The target was a poly(ADP-ribose) polymerase from the fish group Clupeocephala, or possibly one domain of it: YQTEYCLGNTAARCSRYLKSYIMYHGTTLQNAIRIMNEGFSPSYDGMLGPGVYVTRSFEKASHYPVNSNGERLAVLKLVVRVGRVKRINYQDHPLQKTWYRYGYDTAWVPPNCGMVNSGLEENCVYDPRRITVLDVIPNNRFW

The starting binder was a nanobody of 113 residues: EVQLVESGGGVVQPGGSLRLSCVASRISYSILTAAWYRQTPGNQRDWLATIFESGLTFYADSVKGRFTVSRDNAKNTVYLQMNSLRPEDTALYYCRDARYDYWGQGTLVTVSS

Predicted structure:
């Protein structure tokens, strides 16, 4: 993401604003079906504030949801149009939960920056319309 | 640049069937996750069906049981089999590639007695 910010006022399209990334979202199979019909529902109490939480790490996504009560699980393969990305790389960053009010479309916690115990990245996308589902992958974790 | 090309539209009586086809303008481009939409004048495009890279399929309630989406990977073609057609199915039908948001120009289906 770092080199993808448009610096200065260029009149031409900035490729960073058009960048799409393959990302993943772990959920129950039943919720995946609901998402296909109704779209994503934003989380409002996450570390990065309101939005849809997604990651480029399949491994991270495969461990969600944490508490499934034995329900069938799935990982959604996504394409995400990230828009303007705000890097949030330390706890209590001034924009940690308010970045979307400042013209950012996605908040990003970089890997290994000390904000998450796993060291794996996290993204929060404010507008669910930036997210398109490409596949539903069965999550065959054994309990 | 890739464009999708729909074909198979036409005029059919109520209760009839049509099969729509969707191919990419470049033979090197593989259509993996694709969706079908339809549009009537003055309205937004309505989602109908999706086939994912895995081959899983999902349908809107309005067409479930009547329409079947499929993909022939050897021919790099996505199909929409439409059965038990009704006058309200009259629309311009579009194929969409979900990864890069490629669209076709649409193929017209008219269901009239």
């Amino acid at each position: 993401y770092q080199t993808e910010y448009c610096l200065g006022n260029t009149a031409a399209r900035c490729s960073r604003y058009l960048k799409s990334y393959i990302m993943y979202h772990g959920t129950t199979l039943q919720n995946a079906i609901r998402i296909m019909n109704e779209g994503f529902s934003p989380s409002y109490d996450g570390m990065l504030g309101p939005g849809v939480y997604v990651t480029r790490s399949f491994e991270k996504a495969s461990h969600y949801p944490v508490n499934s009560n034995g329900e069938r699980l799935a990982v959604l393969k996504l394409v995400v149009r990230v828009g303007r990305v705000k890097r949030i790389n330390y706890q209590d960053h001034p924009l940690q939960k308010t970045w979307y009010r400042y013209g950012y479309d996605t908040a990003w916690v970089p890997p290994n920056c000390g904000m998450v115990n796993s060291g794996l990245e996290e993204n929060c996308v404010y507008d669910p319309r930036r997210i398109t589902v490409l596949d539903v992958i069965p999550n065959n974790r054994f309990w | 640049e890739v464009q999708l090309v729909e074909s198979g539209g036409g005029v059919v009586q109520p209760g009839g069937s049509l099969r729509l086809s969707c191919v990419a303008s470049r033979i090197s481009y593989s259509i993996l996750t694709a969706a079908w939409y339809r549009q009537t004048p003055g309205n937004q495009r309505d989602w109908l069906a999706t086939i994912f890279e895995s081959g899983l399929t999902f349908y809107a309630d309005s067409v479930k049981g009547r329409f079947t989406v499929s993909r022939d990977n050897a021919k790099n073609t996505v199909y929409l089999q439409m059965n038990s057609l009704r006058p309200e199915d009259t629309a311009l039908y579009y194929c969409r590639d979900a990864r890069y948001d490629y669209w076709g120009q649409g193929t017209l289906v008219t269901v009239s007695s």

The site combined a helical patch around target Met36 with strands carrying Ile22, Lys77, Val79 and the stretch from Thr132 to Val136. From the binder's CDR1, Thr33 hydrogen-bonded to the backbone of Leu134. In CDR2, Phe52 and Phe58 lay against Met36, Glu53 formed a salt bridge with Lys77, and Ser54 hydrogen-bonded to Asp135. From CDR3, Arg99 rested on Ile22, Val79 and Leu134. Numbering is sequential along each chain and follows no antibody scheme.

Each mutant was made from, and compared with, the best design so far, called the parent. All structures and binding outcomes were computational estimates, and none was measured.

## Mutant 1: T33I/F58L

T33I/F58L was evaluated for its effect on binding, and the prediction was strongly unfavorable. In the parent, Thr33 met target Leu134, while Phe58 covered target Ile33 and Met36. The mutant could not be placed reliably on the target. Removing the hydroxyl or shrinking the aromatic side chain may have been responsible, but the two effects could not be separated.

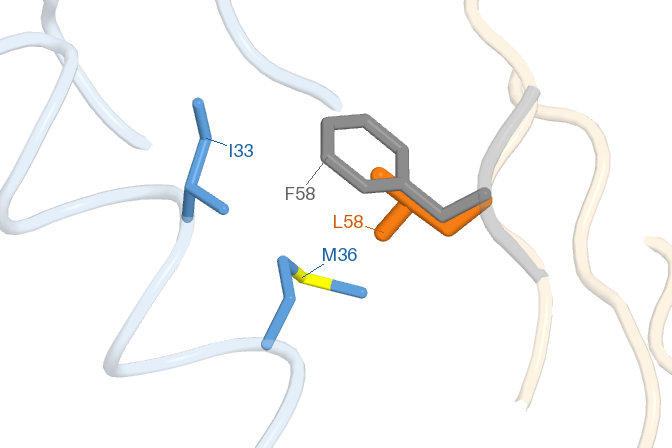
F58L overlaid on the parent's pose, with the old side chain in gray, the new one in orange, and target Ile33 and Met36 in blue. Dashes in these pictures mark polar contacts in a single prediction; the discussion ignores those that don't recur across predictions.

## Mutant 2: F52M/L56G

The F52M/L56G mutant's predicted grip was far looser than the parent's. Phe52 had nestled among target Met36, Val133, Leu134 and Asp135, whereas Leu56 only grazed Val136. No dependable binding mode emerged for the mutant. A flexible methionine may have replaced the flat ring poorly, and glycine may have loosened CDR2.

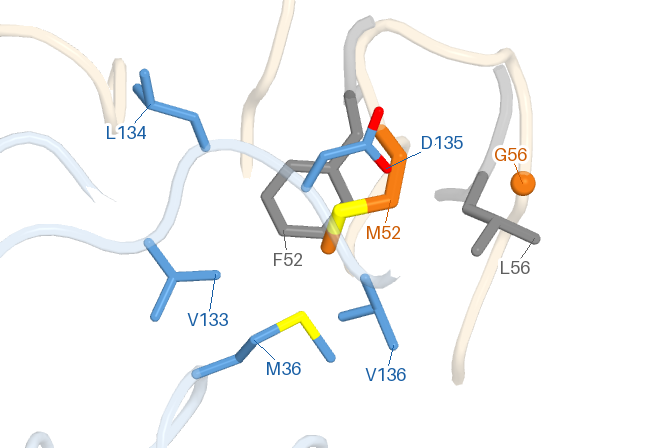
F52M/L56G beside target Met36 and Val133 to Val136.

## Mutant 3: F52N/R96D

The expected effect of F52N/R96D was much weaker binding. Asparagine put a small polar group where Phe52 had bridged the target's helix and strand, and aspartate reversed the charge of a residue that had brushed target Thr132. The mutant's position was uncertain, so lost hydrophobic packing was only a plausible explanation.

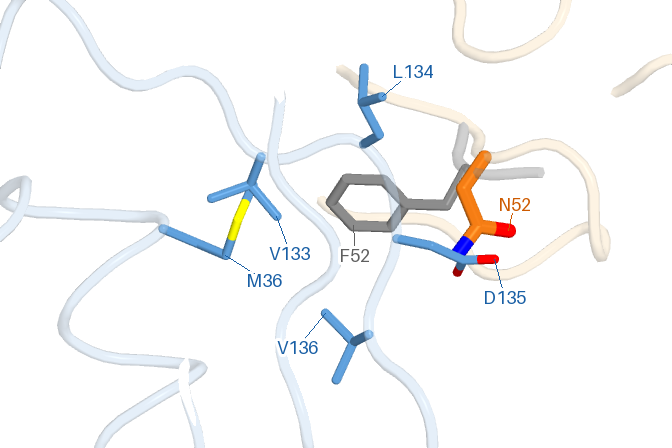
F52N overlaid on the parent's pose, near target Met36 and Val133 to Val136.

## Mutant 4: L56Y/R99L

The L56Y/R99L substitutions severely compromised predicted affinity, and the model settled on no clear complex. Although Arg99 had lain on hydrophobic target residues (Ile22, Val79 and Leu134), leucine may have lacked the reach to cover them. Alternatively, tyrosine may have been too bulky beside target Val136.

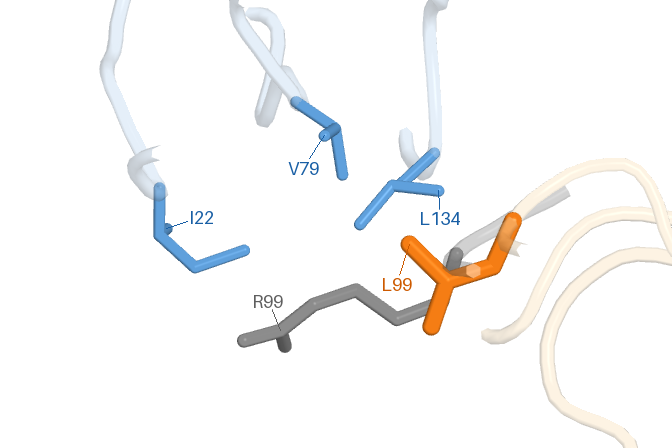
R99L with target Ile22, Val79 and Leu134.

## Mutant 5: F52Y/E53D

Set against the parent, F52Y/E53D was predicted to bind far more weakly. Both substitutions were conservative, yet the mutant had no trustworthy placement. Tyrosine retained the ring that had faced target Met36 and Leu134, adding a hydroxyl. Aspartate retained the charge of Glu53 but was one methylene shorter, which could have strained the salt bridge to target Lys77.

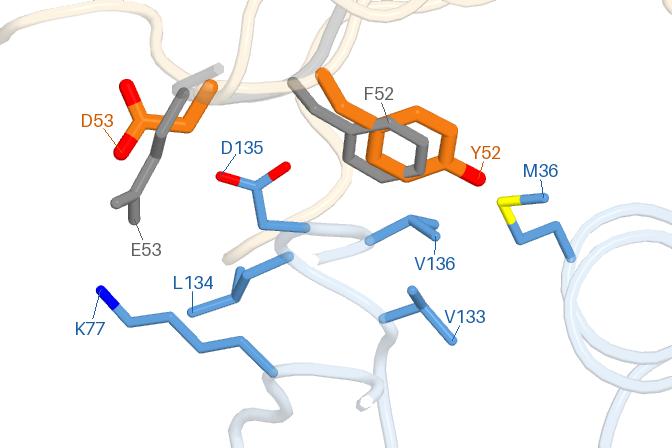
F52Y/E53D with target Met36, Lys77 and Val133 to Val136.

## Mutant 6: F52M/R99V

When F52M/R99V was assessed for binding, the computed verdict was strongly unfavorable. Phe52 and Arg99 had both leaned on target Leu134, so the mutant altered the packing around that residue from CDR2 and CDR3 at once. Its own contacts could not be assigned, although valine was probably too short to stand in for arginine.

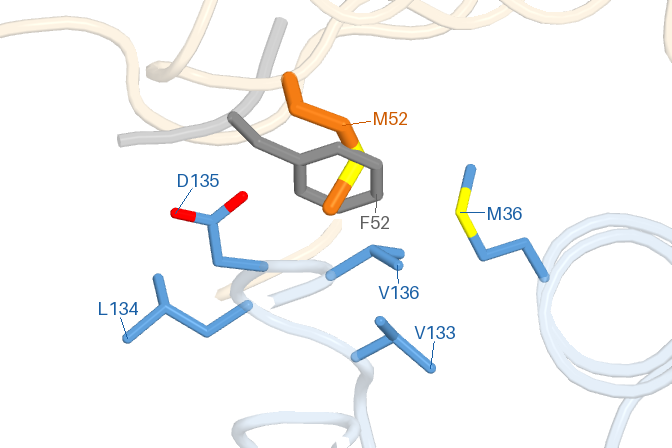
F52M facing target Met36 and Val133 to Val136.

## Mutant 7: S54T/R99K

With S54T/R99K, the modelled hold on the target was much looser, and the binder's orientation was unresolved. Ser54 had hydrogen-bonded to target Asp135 through both backbone and side chain, an arrangement that threonine's extra methyl might have crowded. Lysine preserved the charge of Arg99 but lacked its flat guanidinium group, which may have helped cover the patch around target Ile22.

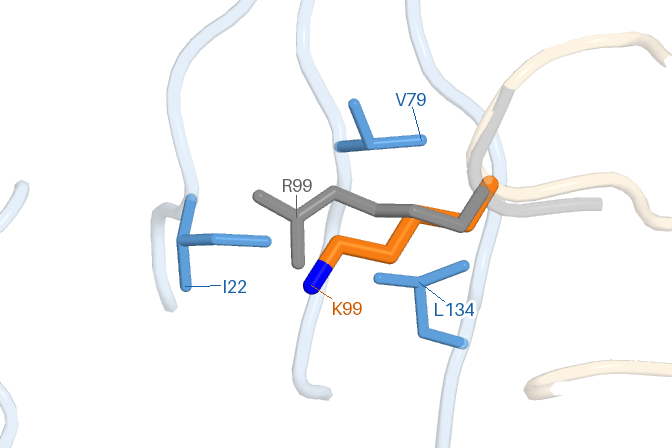
R99K overlaid on the parent's pose, with target Ile22, Val79 and Leu134.

## Mutant 8: L56D/R99D

L56D/R99D was expected to weaken binding greatly. Leu56 had bordered target Val136, and Arg99 had covered Ile22, Val79 and Leu134, all nonpolar residues. No convincing complex was obtained, consistent with the cost of stripping water from short, charged side chains against such surfaces.

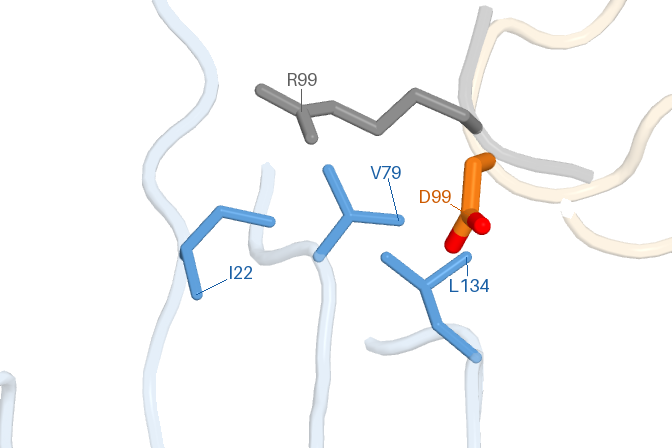
R99D overlaid on the parent's pose, with target Ile22, Val79 and Leu134.

## Mutant 9: A98V/R99M

The A98V/R99M pair sharply reduced predicted affinity and left the binding mode undefined. Ala98 had made only glancing contact with target Val79, Thr132 and Leu134, but that need not have meant there was room for a branched side chain. Methionine resembled the aliphatic stem of Arg99 without its head group, so either substitution could have been at fault.

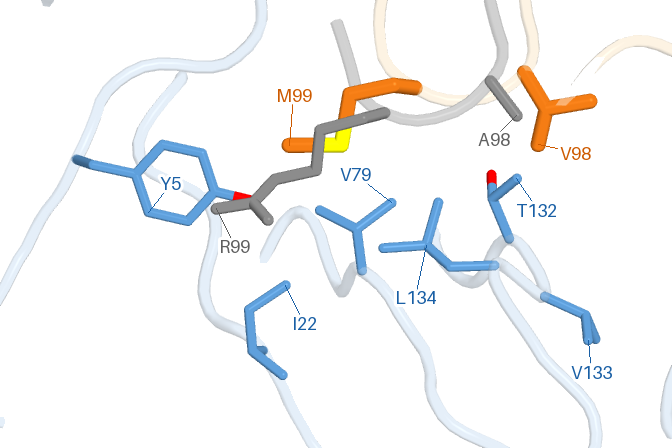
A98V/R99M among target residues including Ile22, Val79, Thr132 and Leu134.

## Mutant 10: T33A/L56D

Compared with the parent, T33A/L56D bound far more weakly in the prediction. Alanine offered less surface than Thr33 had presented to target Leu134, and aspartate introduced a charge at the position beside Val136. Either might have destabilized the interface, but the modelled complex was too uncertain to show how.

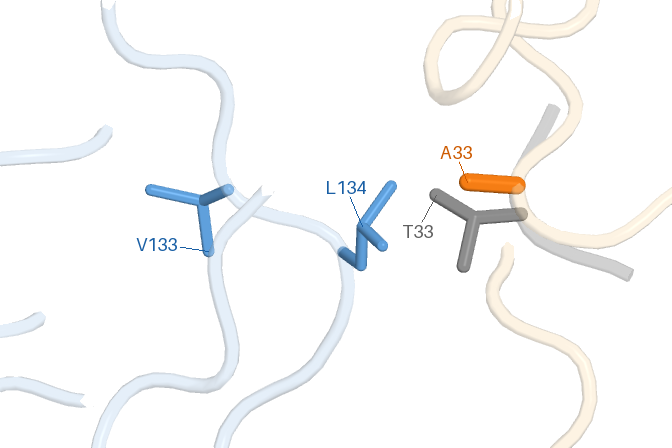
T33A overlaid on the parent's pose, beside target Val133 and Leu134.

## Mutant 11: L32D/A98I

L32D/A98I was examined next, and its predicted effect on binding was strongly unfavorable. Leu32 had no persistent target contact, so any harm from aspartate may have come through the shape of CDR1. Isoleucine may have overfilled the space that Ala98 occupied near target Thr132 and Leu134. The mutant gave no reliable pose, and the starting design remained the parent.

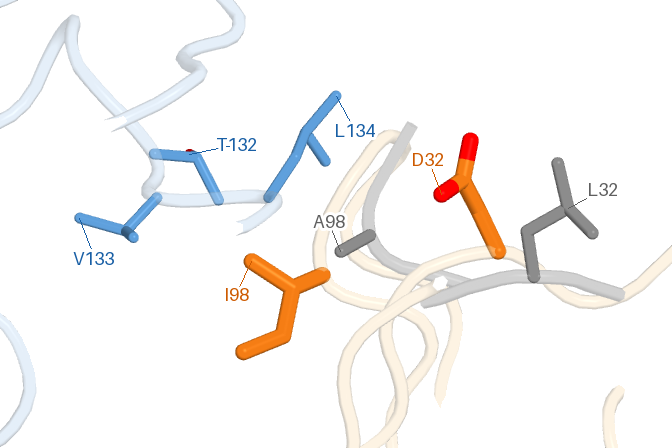
L32D/A98I with target Thr132, Val133 and Leu134.

## Mutant 12: F52Y/L56I

The F52Y/L56I mutant's predicted grip was tighter than before. Tyr52 kept the ring's contacts with target Met36, Val133, Leu134 and Asp135, and Ile56 still only skimmed Val136. Binder Glu53 gained packing against Asp135, suggesting a subtle settling of CDR2. Because F52Y had also appeared in mutant 5, the loss there probably involved E53D, although the gain here could not be assigned to either substitution alone. This mutant became the parent.

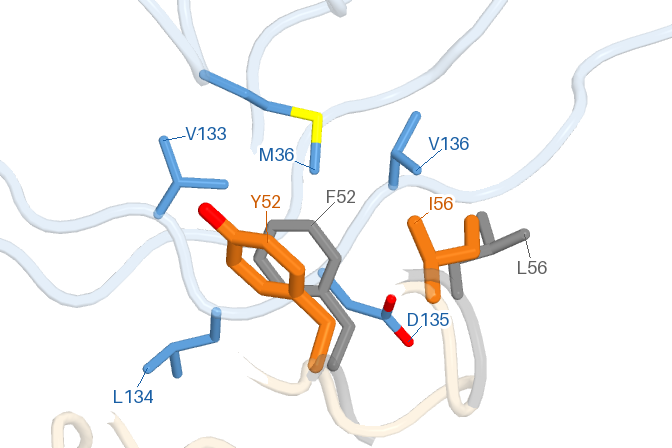
F52Y/L56I beside target Met36 and Val133 to Val136.

## Mutant 13: Y52F/A98I

The computed effect of Y52F/A98I was much weaker binding, with no well-defined complex. The ring facing target Met36 and Asp135 lost its hydroxyl, and position 98 again grew next to target Thr132. Phenylalanine had supported a bound pose in the starting design, so crowding by Ile98 seemed the likelier reason for losing the pose.

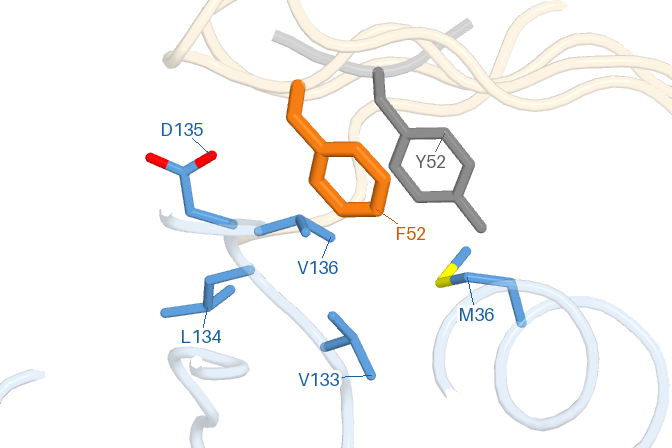
Y52F with target Met36 and Val133 to Val136.

## Mutant 14: G55D/F58R

The G55D/F58R substitutions boosted predicted affinity. In the parent, Phe58 had simply rested on target Met36. Arg58 lay against both Met36 and Asn37, and hydrogen-bonded to Asn37 and to the Met36 backbone. Binder Glu53 also gained a backbone-to-backbone hydrogen bond with target Leu134.

Arginine probably suited this helix because its stem preserved the packing while its tip reached polar groups. Position 55 made no lasting target contact before or after, though an indirect contribution could not be excluded. Both substitutions were carried forward.

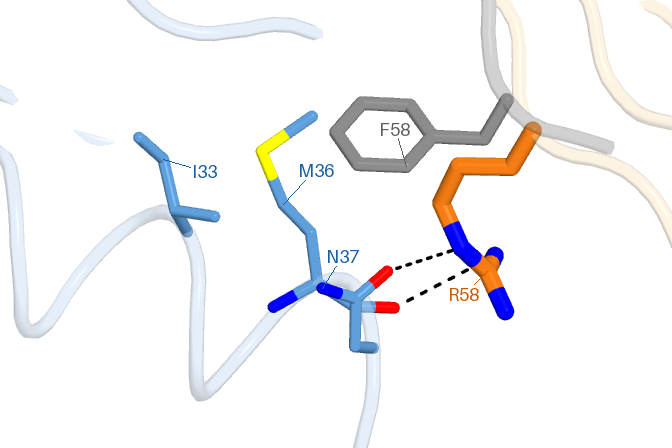
F58R beside target Ile33, Met36 and Asn37.

## Mutant 15: Y52R/S54E

Against the new parent, Y52R/S54E was predicted to bind far more weakly, and it could not be positioned with confidence. Arginine removed the aromatic ring between target Met36 and Leu134. Glutamate replaced the serine hydroxyl bonded to target Asp135 with a larger group of like charge, which probably repelled that aspartate.

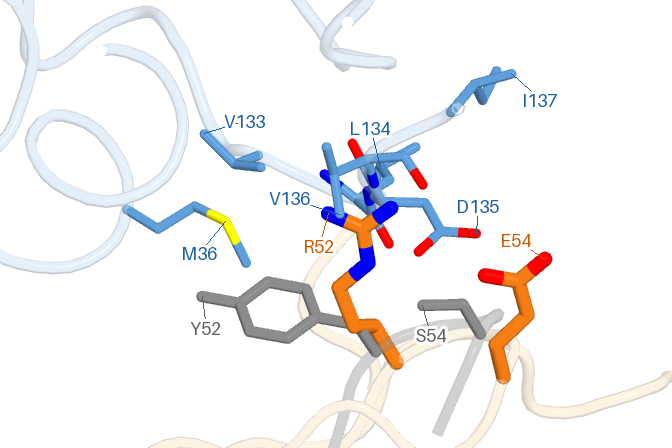
Y52R/S54E overlaid on the parent's pose, with target Met36 and Val133 to Ile137.

## Mutant 16: Y29F/Y102L

Y29F/Y102L was evaluated for binding, and the prediction was favorable. Neither position 29 in CDR1 nor position 102 in CDR3 touched the target consistently, before or after substitution, so the contacts did not explain the gain. An effect on loop conformation was possible. The mutant became the parent.

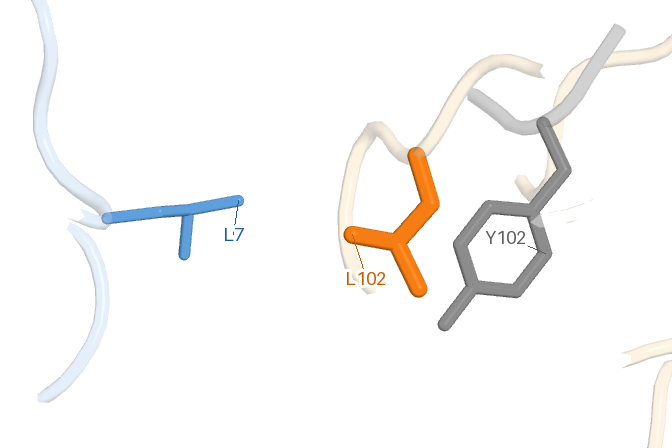
Y102L shown with target Leu7.

## Mutant 17: Y52F/L102Y

The modelled grip of Y52F/L102Y was far looser than the parent's. Phe52 met the same target residues as Tyr52, and the restored Tyr102 made no stable contact, but binder Arg58 lost its hydrogen bond to the backbone of target Met36. The Tyr52 hydroxyl may have helped seat CDR2, although reversing part of the previous improvement could also have mattered.

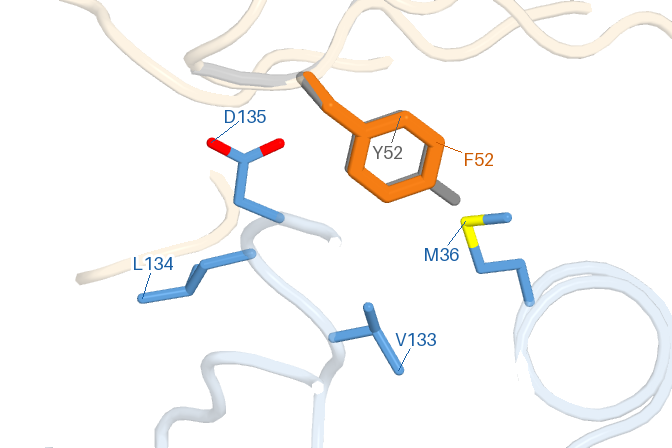
Y52F against target Met36, Val133, Leu134 and Asp135.

## Mutant 18: Y52F/R99Y

Y52F/R99Y was expected to make binding much weaker. Phe52 again preserved the ring's contacts. Tyr99 covered target Ile22 and Leu134, as Arg99 had, and added a hydrogen bond to Lys77, while binder Tyr100 reached target Leu7. However, binder Glu53 no longer packed against Lys77. The new contacts apparently did not offset that disturbance, the missing hydroxyl at position 52 or the loss of arginine, and the parent was retained.

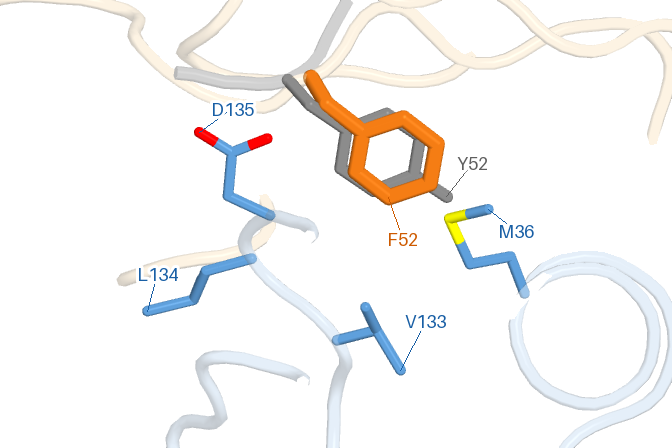
Y52F with target Met36 and Val133 to Asp135.

## The resulting design

The best design was mutant 16, which carried Y29F/F52Y/G55D/L56I/F58R/Y102L and was predicted to bind far better than the starting nanobody, through a confidently modelled interface.

Its sequence was: EVQLVESGGGVVQPGGSLRLSCVASRISFSILTAAWYRQTPGNQRDWLATIYESDITRYADSVKGRFTVSRDNAKNTVYLQMNSLRPEDTALYYCRDARYDLWGQGTLVTVSS

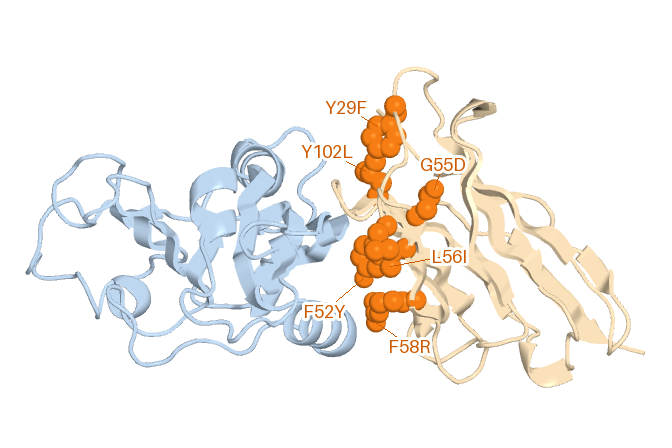
The final complex, with the target in pale blue, the binder in pale orange, and side chains that differ from the start as orange spheres.

The predictions favored a binder that held the target strand at Leu134 and Asp135 while reaching the helix at Met36 and Asn37. CDR2 carried most of this interface. It favored an aromatic ring at 52, preferably tyrosine, a glutamate at 53 long enough to reach target Lys77, a small serine at 54 to bond with Asp135, and an arginine at 58 to combine packing with hydrogen bonds to the helix. Binder Thr33 and Arg99 completed the enclosure of target Leu134, and no mutant that replaced either was an improvement.

The predictions disfavored nonaromatic residues at binder position 52, branched residues in place of Ala98, and new acidic groups facing target Asp135 or the nonpolar surfaces at Ile22 and Val136. Because every mutant carried two substitutions, these preferences remained inferences from pairs. Phe29, Asp55, Ile56 and Leu102 accompanied predicted gains, but made little or no contact with the target.